Editing a minibinder against a Sulfuricurvum thioredoxin family protein

The target was a thioredoxin family protein from Sulfuricurvum sp.

Target sequence: MHLLLFGTGCDSCRELAATIEEAIRRCEYTVTFEKTSDLHRMLSYGIQSTPSVVLEGKLLSVGKKLTLEEVMAAFDTANAMKTNHPVLQL

Starting binder: QEFDFDPADFREVFDSLVRKNRSKIPRSLLRRARRAIEALMEAGPFTPESDEATRERQAQLFDSALSALARIMRVIRENQ

All structures and outcomes described here were predicted by computation, and none was measured.

The first trial, Phe3Leu/Asp9Leu/Val13Phe/Leu66Ser, made the modelled interaction far weaker. Binder Phe3 had lain against target Leu5, Gly7 to Gly9, Cys13, Lys35 and Thr36, and binder Leu66 against target Met42 and Ile47 to Ser49. Binder Val13 had met target Leu39 and His40, while Asp9 only grazed the surface. The variant could not be placed reliably. Shrinking two hydrophobic anchors was a plausible cause, but no edit could be singled out.

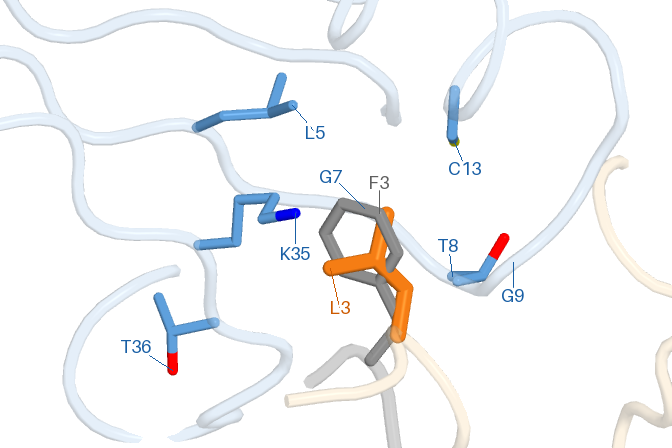
Phe3Leu near target Leu5, Gly7 to Gly9, Cys13, Lys35 and Thr36, with the old side chain gray, the new one orange and target residues blue. Throughout, dashed lines are the polar contacts of just the one model drawn; a bond that most other predictions lack is treated as absent in the text.

Asp63Glu, in the binder's third helix, was expected to reduce affinity. Like the aspartate, the glutamate formed hydrogen bonds to target Thr50, including its backbone, but neighbouring binder Phe62 lost contact with that threonine. The extra methylene probably preserved the bonds at the cost of nearby packing.

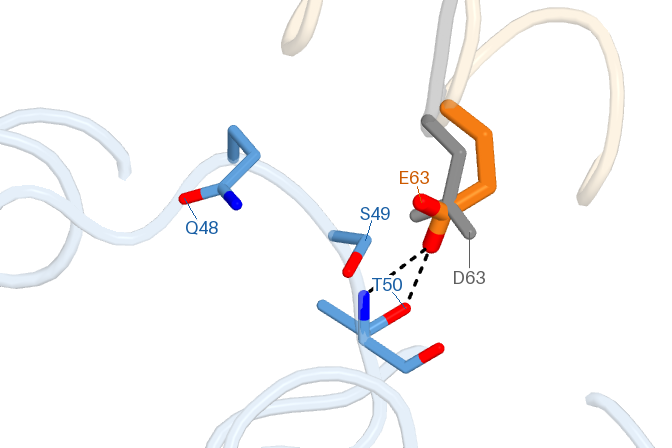
Asp63Glu beside target Gln48, Ser49 and Thr50.

With Glu52Lys, computed binding stayed about level. Binder Glu52 had sat near the like charge of target Asp11, and lysine turned that pairing into a salt bridge. Water may have screened the charges enough for the reversal to matter little.

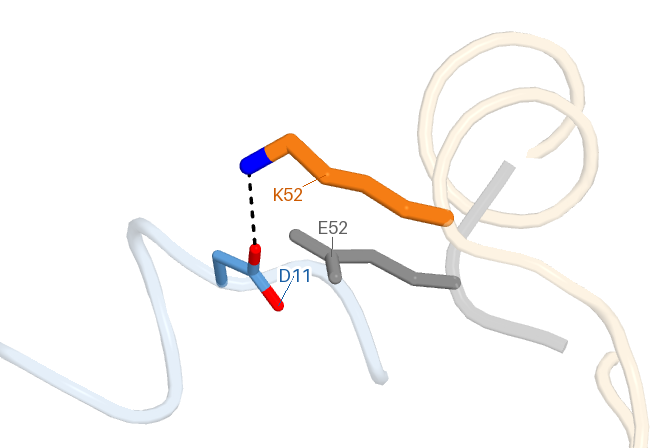
Glu52Lys beside target Asp11.

Gln1Met/Glu2Pro/Asp63Ala/Leu66Tyr ranked far worse, and no dependable binding arrangement emerged. The first two binder residues had only brushed target Lys35. The likelier causes lay in the third helix, where alanine could not replace the hydrogen bonds of Asp63 to target Thr50, and tyrosine brought bulk and a hydroxyl to the site of Leu66.

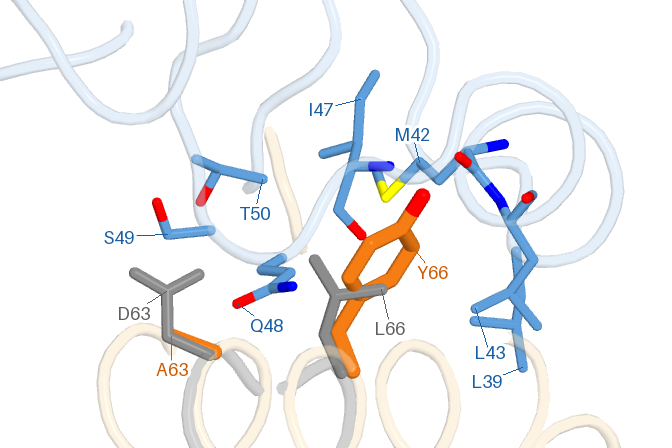
Leu66Tyr and Asp63Ala, laid onto the earlier design's pose, near target Leu39, Met42, Leu43 and Ile47 to Thr50.

Phe3Trp left predicted affinity essentially unchanged. The indole kept the phenylalanine's packing partners and also reached target Arg14 and Ala17. The site evidently had room for a larger aromatic ring, though the added surface brought no benefit.

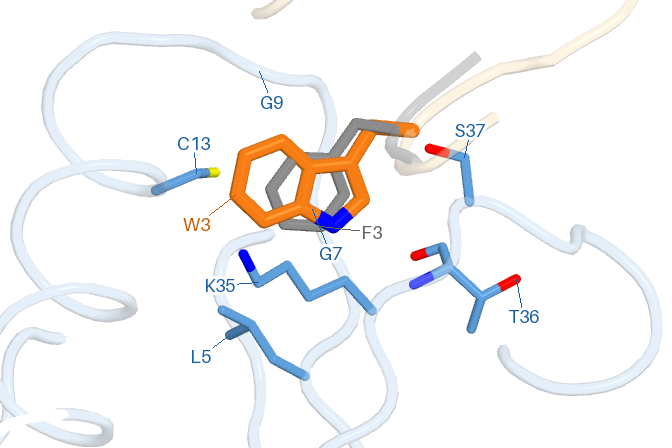
Phe3Trp among target Leu5, Gly7, Gly9, Cys13 and Lys35 to Ser37.

Leu66Phe made computed binding go down. The ring retained the leucine's contacts and added target Leu39 and Leu43. However, binder Phe62 lost target Thr50, and binder Asp63 lost both its packing on target Ser49 and its hydrogen bond to the Thr50 backbone. The larger side chain appeared to shift the helix, so that its gains came at its neighbours' expense.

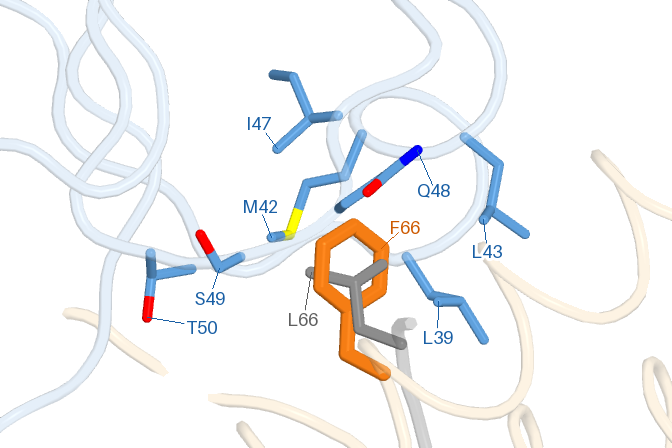
Leu66Phe among target Leu39, Met42, Leu43 and Ile47 to Thr50.

Glu2Gly was expected to enhance affinity, and the variant became the best design so far. The glutamate, in the binder's N-terminal loop, had made only glancing contact with target Lys35. Glycine formed a backbone-to-backbone hydrogen bond with target Ser37, and binder Phe5 came to rest on the same serine. Glycine's conformational freedom probably let the loop settle closer to the target.

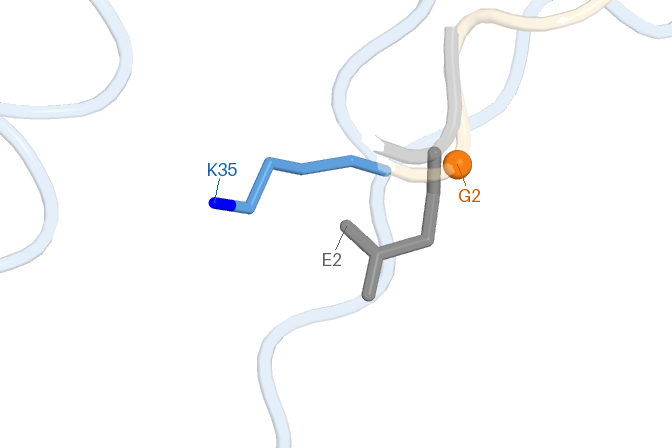
Glu2Gly near target Lys35.

On that new background, Gly2Glu/Asp4Pro/Phe46Tyr/Ser50Ala ranked worse. Restoring glutamate removed the backbone bond from binder position 2 to target Ser37, and undoing the previous gain was the simplest explanation. Binder Tyr46 kept the phenylalanine's packing on target Gly9 and added a hydrogen bond to its backbone, which did not rescue the set. Binder positions 4 and 50 made little or no contact in either form.

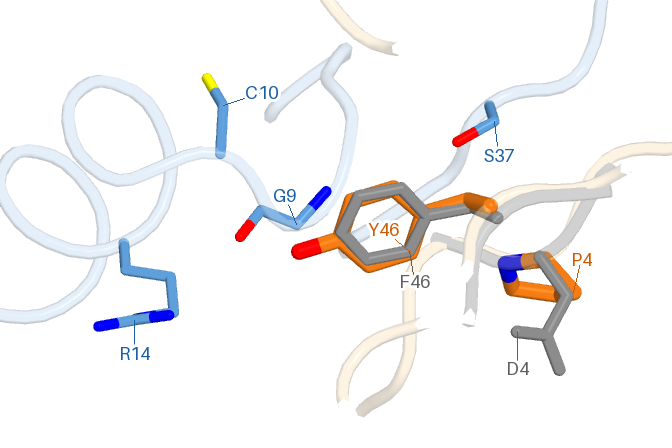
Phe46Tyr and Asp4Pro near target Gly9, Cys10, Arg14 and Ser37.

The next trial, Phe62Asn, weakened the modelled interaction. The binder's ring had spanned target Thr8, Met42 and Thr50, whereas asparagine reached only Thr8, with which it formed a hydrogen bond. The N-terminal loop also rearranged, with binder Asp4 replacing Gly2 and Phe3 as the backbone partner of target Ser37. A small polar group seemed a poor substitute for broad hydrophobic packing.

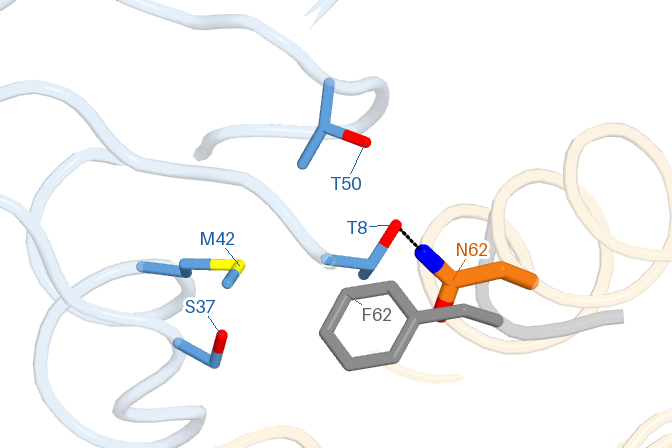
Phe62Asn among target Thr8, Ser37, Met42 and Thr50.

Gln1Asn made no appreciable difference to computed binding. Both amides, at the very tip of the binder, merely skimmed target Lys35, so there was little to gain or lose.

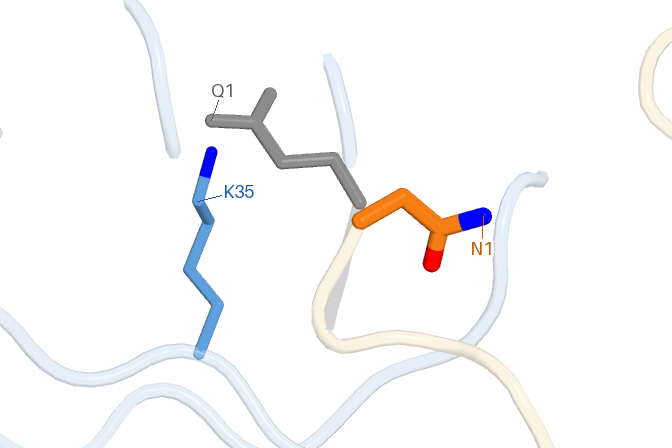
Gln1Asn near target Lys35.

Phe3Asp/Phe46Trp/Ala59Gly/Ala70Lys was expected to hurt badly. Binder Asp3 held none of the phenylalanine's contacts, and binder Gly2 lost its backbone bond to target Ser37, although Asp4 gained a bond there. Binder Trp46 stayed on target Gly9, Gly59 gave up the alanine's contact with target Cys10, and Lys70 remained on target Gln48 while bonding to the backbone of target Gly46. Replacing an aromatic anchor with a charge was the leading suspect, but was not tested alone.

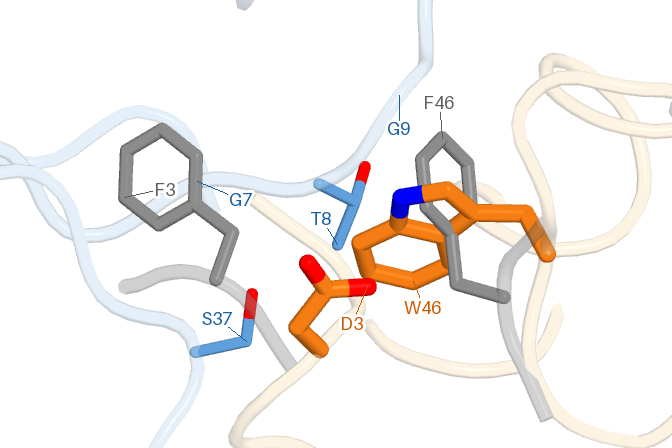
Phe3Asp and Phe46Trp, with the old binder laid onto the new pose, near target Gly7 to Gly9 and Ser37.

Phe5Tyr ranked about the same as the best design so far. Either ring rested on target Ser37, and the added hydroxyl found no new partner on the target.

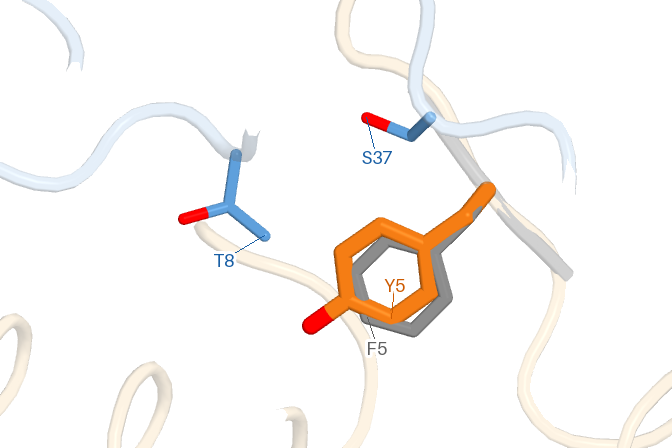
Phe5Tyr beside target Thr8 and Ser37.

With Phe5Tyr/Glu52Ser/Asp63Asn/Met73Ile, computed binding went up, and all four edits were carried forward. Binder Ser52 replaced a like-charge pairing with a hydrogen bond to target Asp11. Binder Asn63 kept the hydrogen bonds to target Thr50 using a neutral group of aspartate's length, though it no longer packed on Ser49. Binder Ile73 stayed on target Leu43, and Tyr5 on target Ser37. Shedding two carboxylates may have lowered the cost of excluding water from the interface. Credit could not be assigned, although Phe5Tyr alone had changed little.

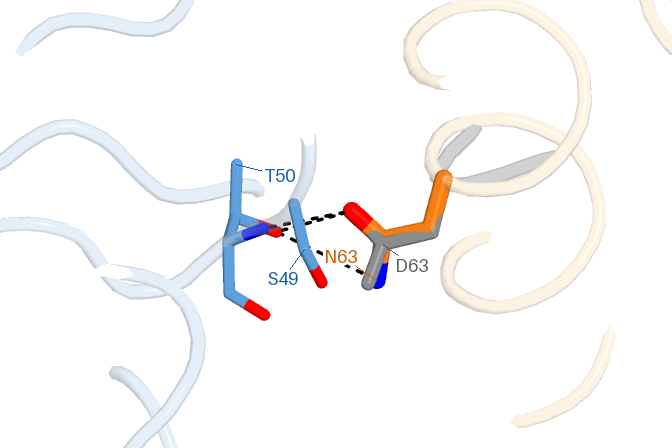
Asp63Asn beside target Ser49 and Thr50.

Glu56Asn, made on this new best design, left the modelled interaction about as strong. The binder's glutamate had no lasting target contact, while asparagine packed on target Asp11 and formed hydrogen bonds to it, including its backbone. The contacts did not explain the lack of gain.

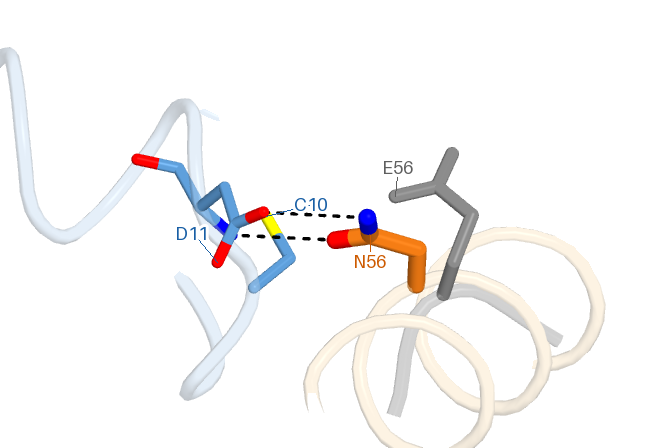
Glu56Asn near target Cys10 and Asp11.

Ser16Arg was expected neither to help nor to hurt. At this position in the binder's first helix, even the long arginine side chain found no steady partner on the target.

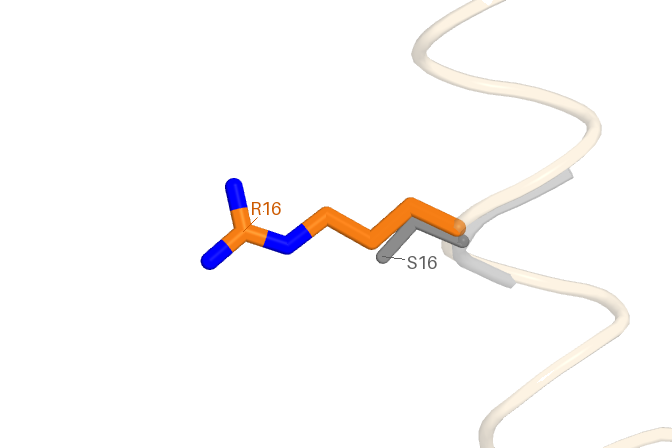
Ser16Arg, with no target residue close enough to be drawn.

Predicted affinity also held steady with Lys20Arg. This exchange, one turn further along the same helix, preserved the positive charge, and neither residue engaged the target.

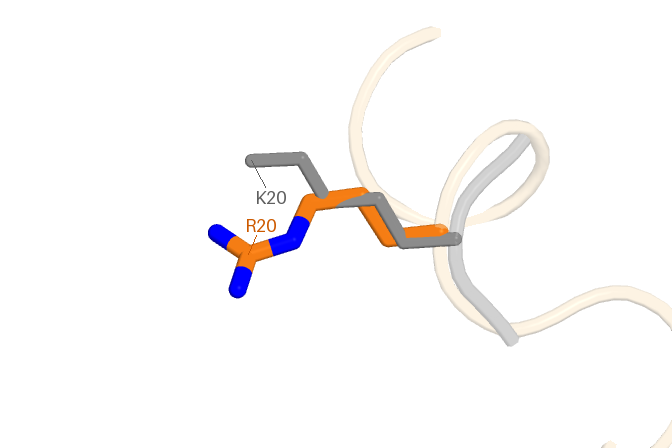
Lys20Arg, with no target residue near enough to show.

Gln58Arg had no clear effect on the ranking. Although it belonged to the helix carrying much of the interface, binder position 58 made no persistent target contact with either side chain.

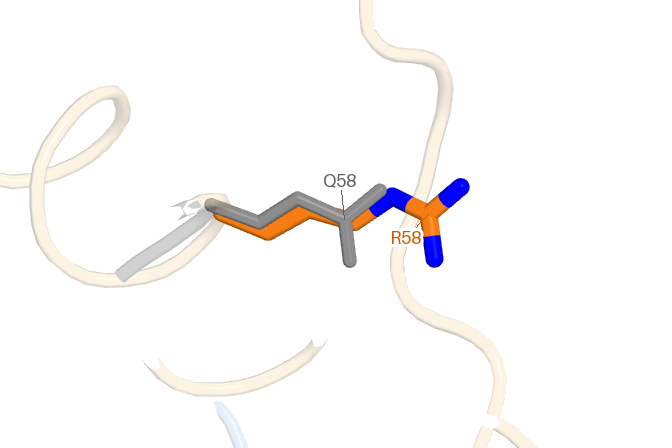
Gln58Arg, with no target residue within drawing range.

Gly2Tyr/Phe3Ile/Leu66Tyr/Ser67Pro sent computed binding sharply down, leaving the binder without a credible position on the target. The set removed the flexible glycine and the aromatic ring from the N-terminal loop. It also enlarged binder Leu66, which had packed on target Met42, Leu43, Gln48 and Ser49, and put a helix-breaking proline beside it. Any of these could have contributed.

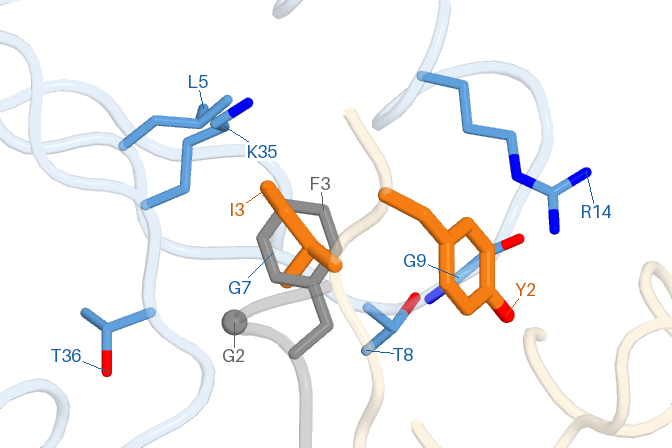
Phe3Ile and Gly2Tyr near target Leu5, Gly7 to Gly9, Arg14, Lys35 and Thr36.

Ala59Gly left computed binding roughly where it was. The binder's methyl group had touched target Cys10, whereas glycine only grazed target Thr8. That small contact seemed dispensable, suggesting that this edit had not driven the large loss in the earlier set containing it.

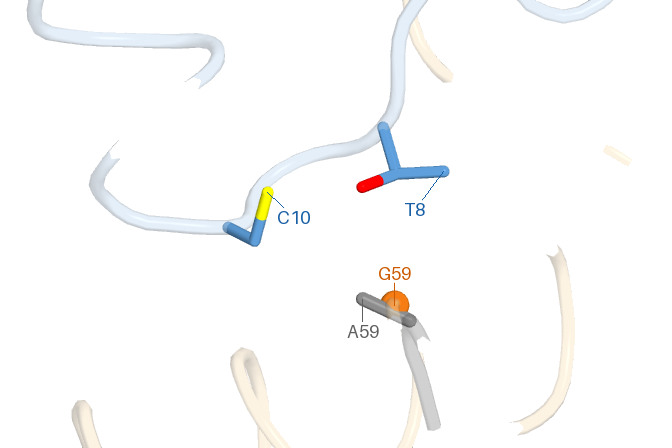
Ala59Gly near target Thr8 and Cys10.

The best design overall carried Glu2Gly/Phe5Tyr/Glu52Ser/Asp63Asn/Met73Ile. It ranked far better than the start, and its interface was predicted with confidence.

Final binder: QGFDYDPADFREVFDSLVRKNRSKIPRSLLRRARRAIEALMEAGPFTPESDSATRERQAQLFNSALSALARIIRVIRENQ

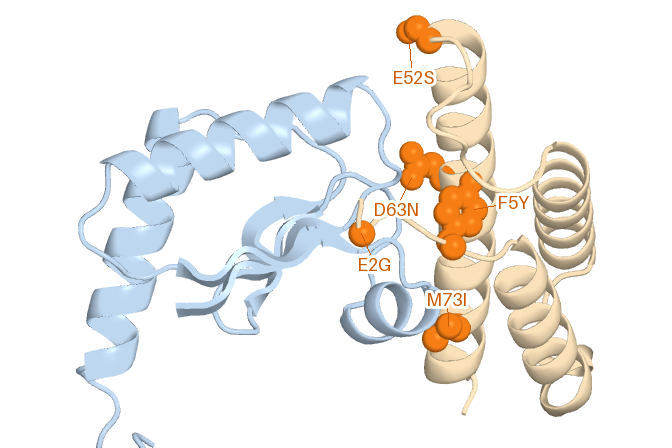
The whole final complex, with the target pale blue, the binder pale orange and side chains that differ from the start as orange spheres.

The predictions favored a binder anchored by hydrophobic residues at positions 3, 62 and 66. Position 3 suited an aromatic ring, phenylalanine or tryptophan, against target Leu5, Gly7 to Gly9, Lys35 and Thr36. Position 62 preferred phenylalanine to asparagine across target Thr8, Met42 and Thr50, and position 66 preferred leucine to phenylalanine beside target Met42, Gln48 and Ser49. Binder Phe10, Val13, Leu69 and Ile73 covered target Leu39 and Leu43, and binder Phe46 lay on target Thr8 and Gly9, though none was varied alone.

Around these anchors, the models favored glycine at binder position 2, although its own bond to target Ser37 did not persist, and a short hydrogen-bonding side chain, asparagine or aspartate, at position 63 facing target Thr50. In the best design, binder Ser52 and Arg55 met target Asp11, but single edits that added bonds to this aspartate brought no predicted gain. Edits at binder positions 1, 16, 20 and 58 changed little. The predictions argued against lengthening residue 63, enlarging residue 66, or trading the aromatic anchors for small polar groups, even where the replacement made new contacts.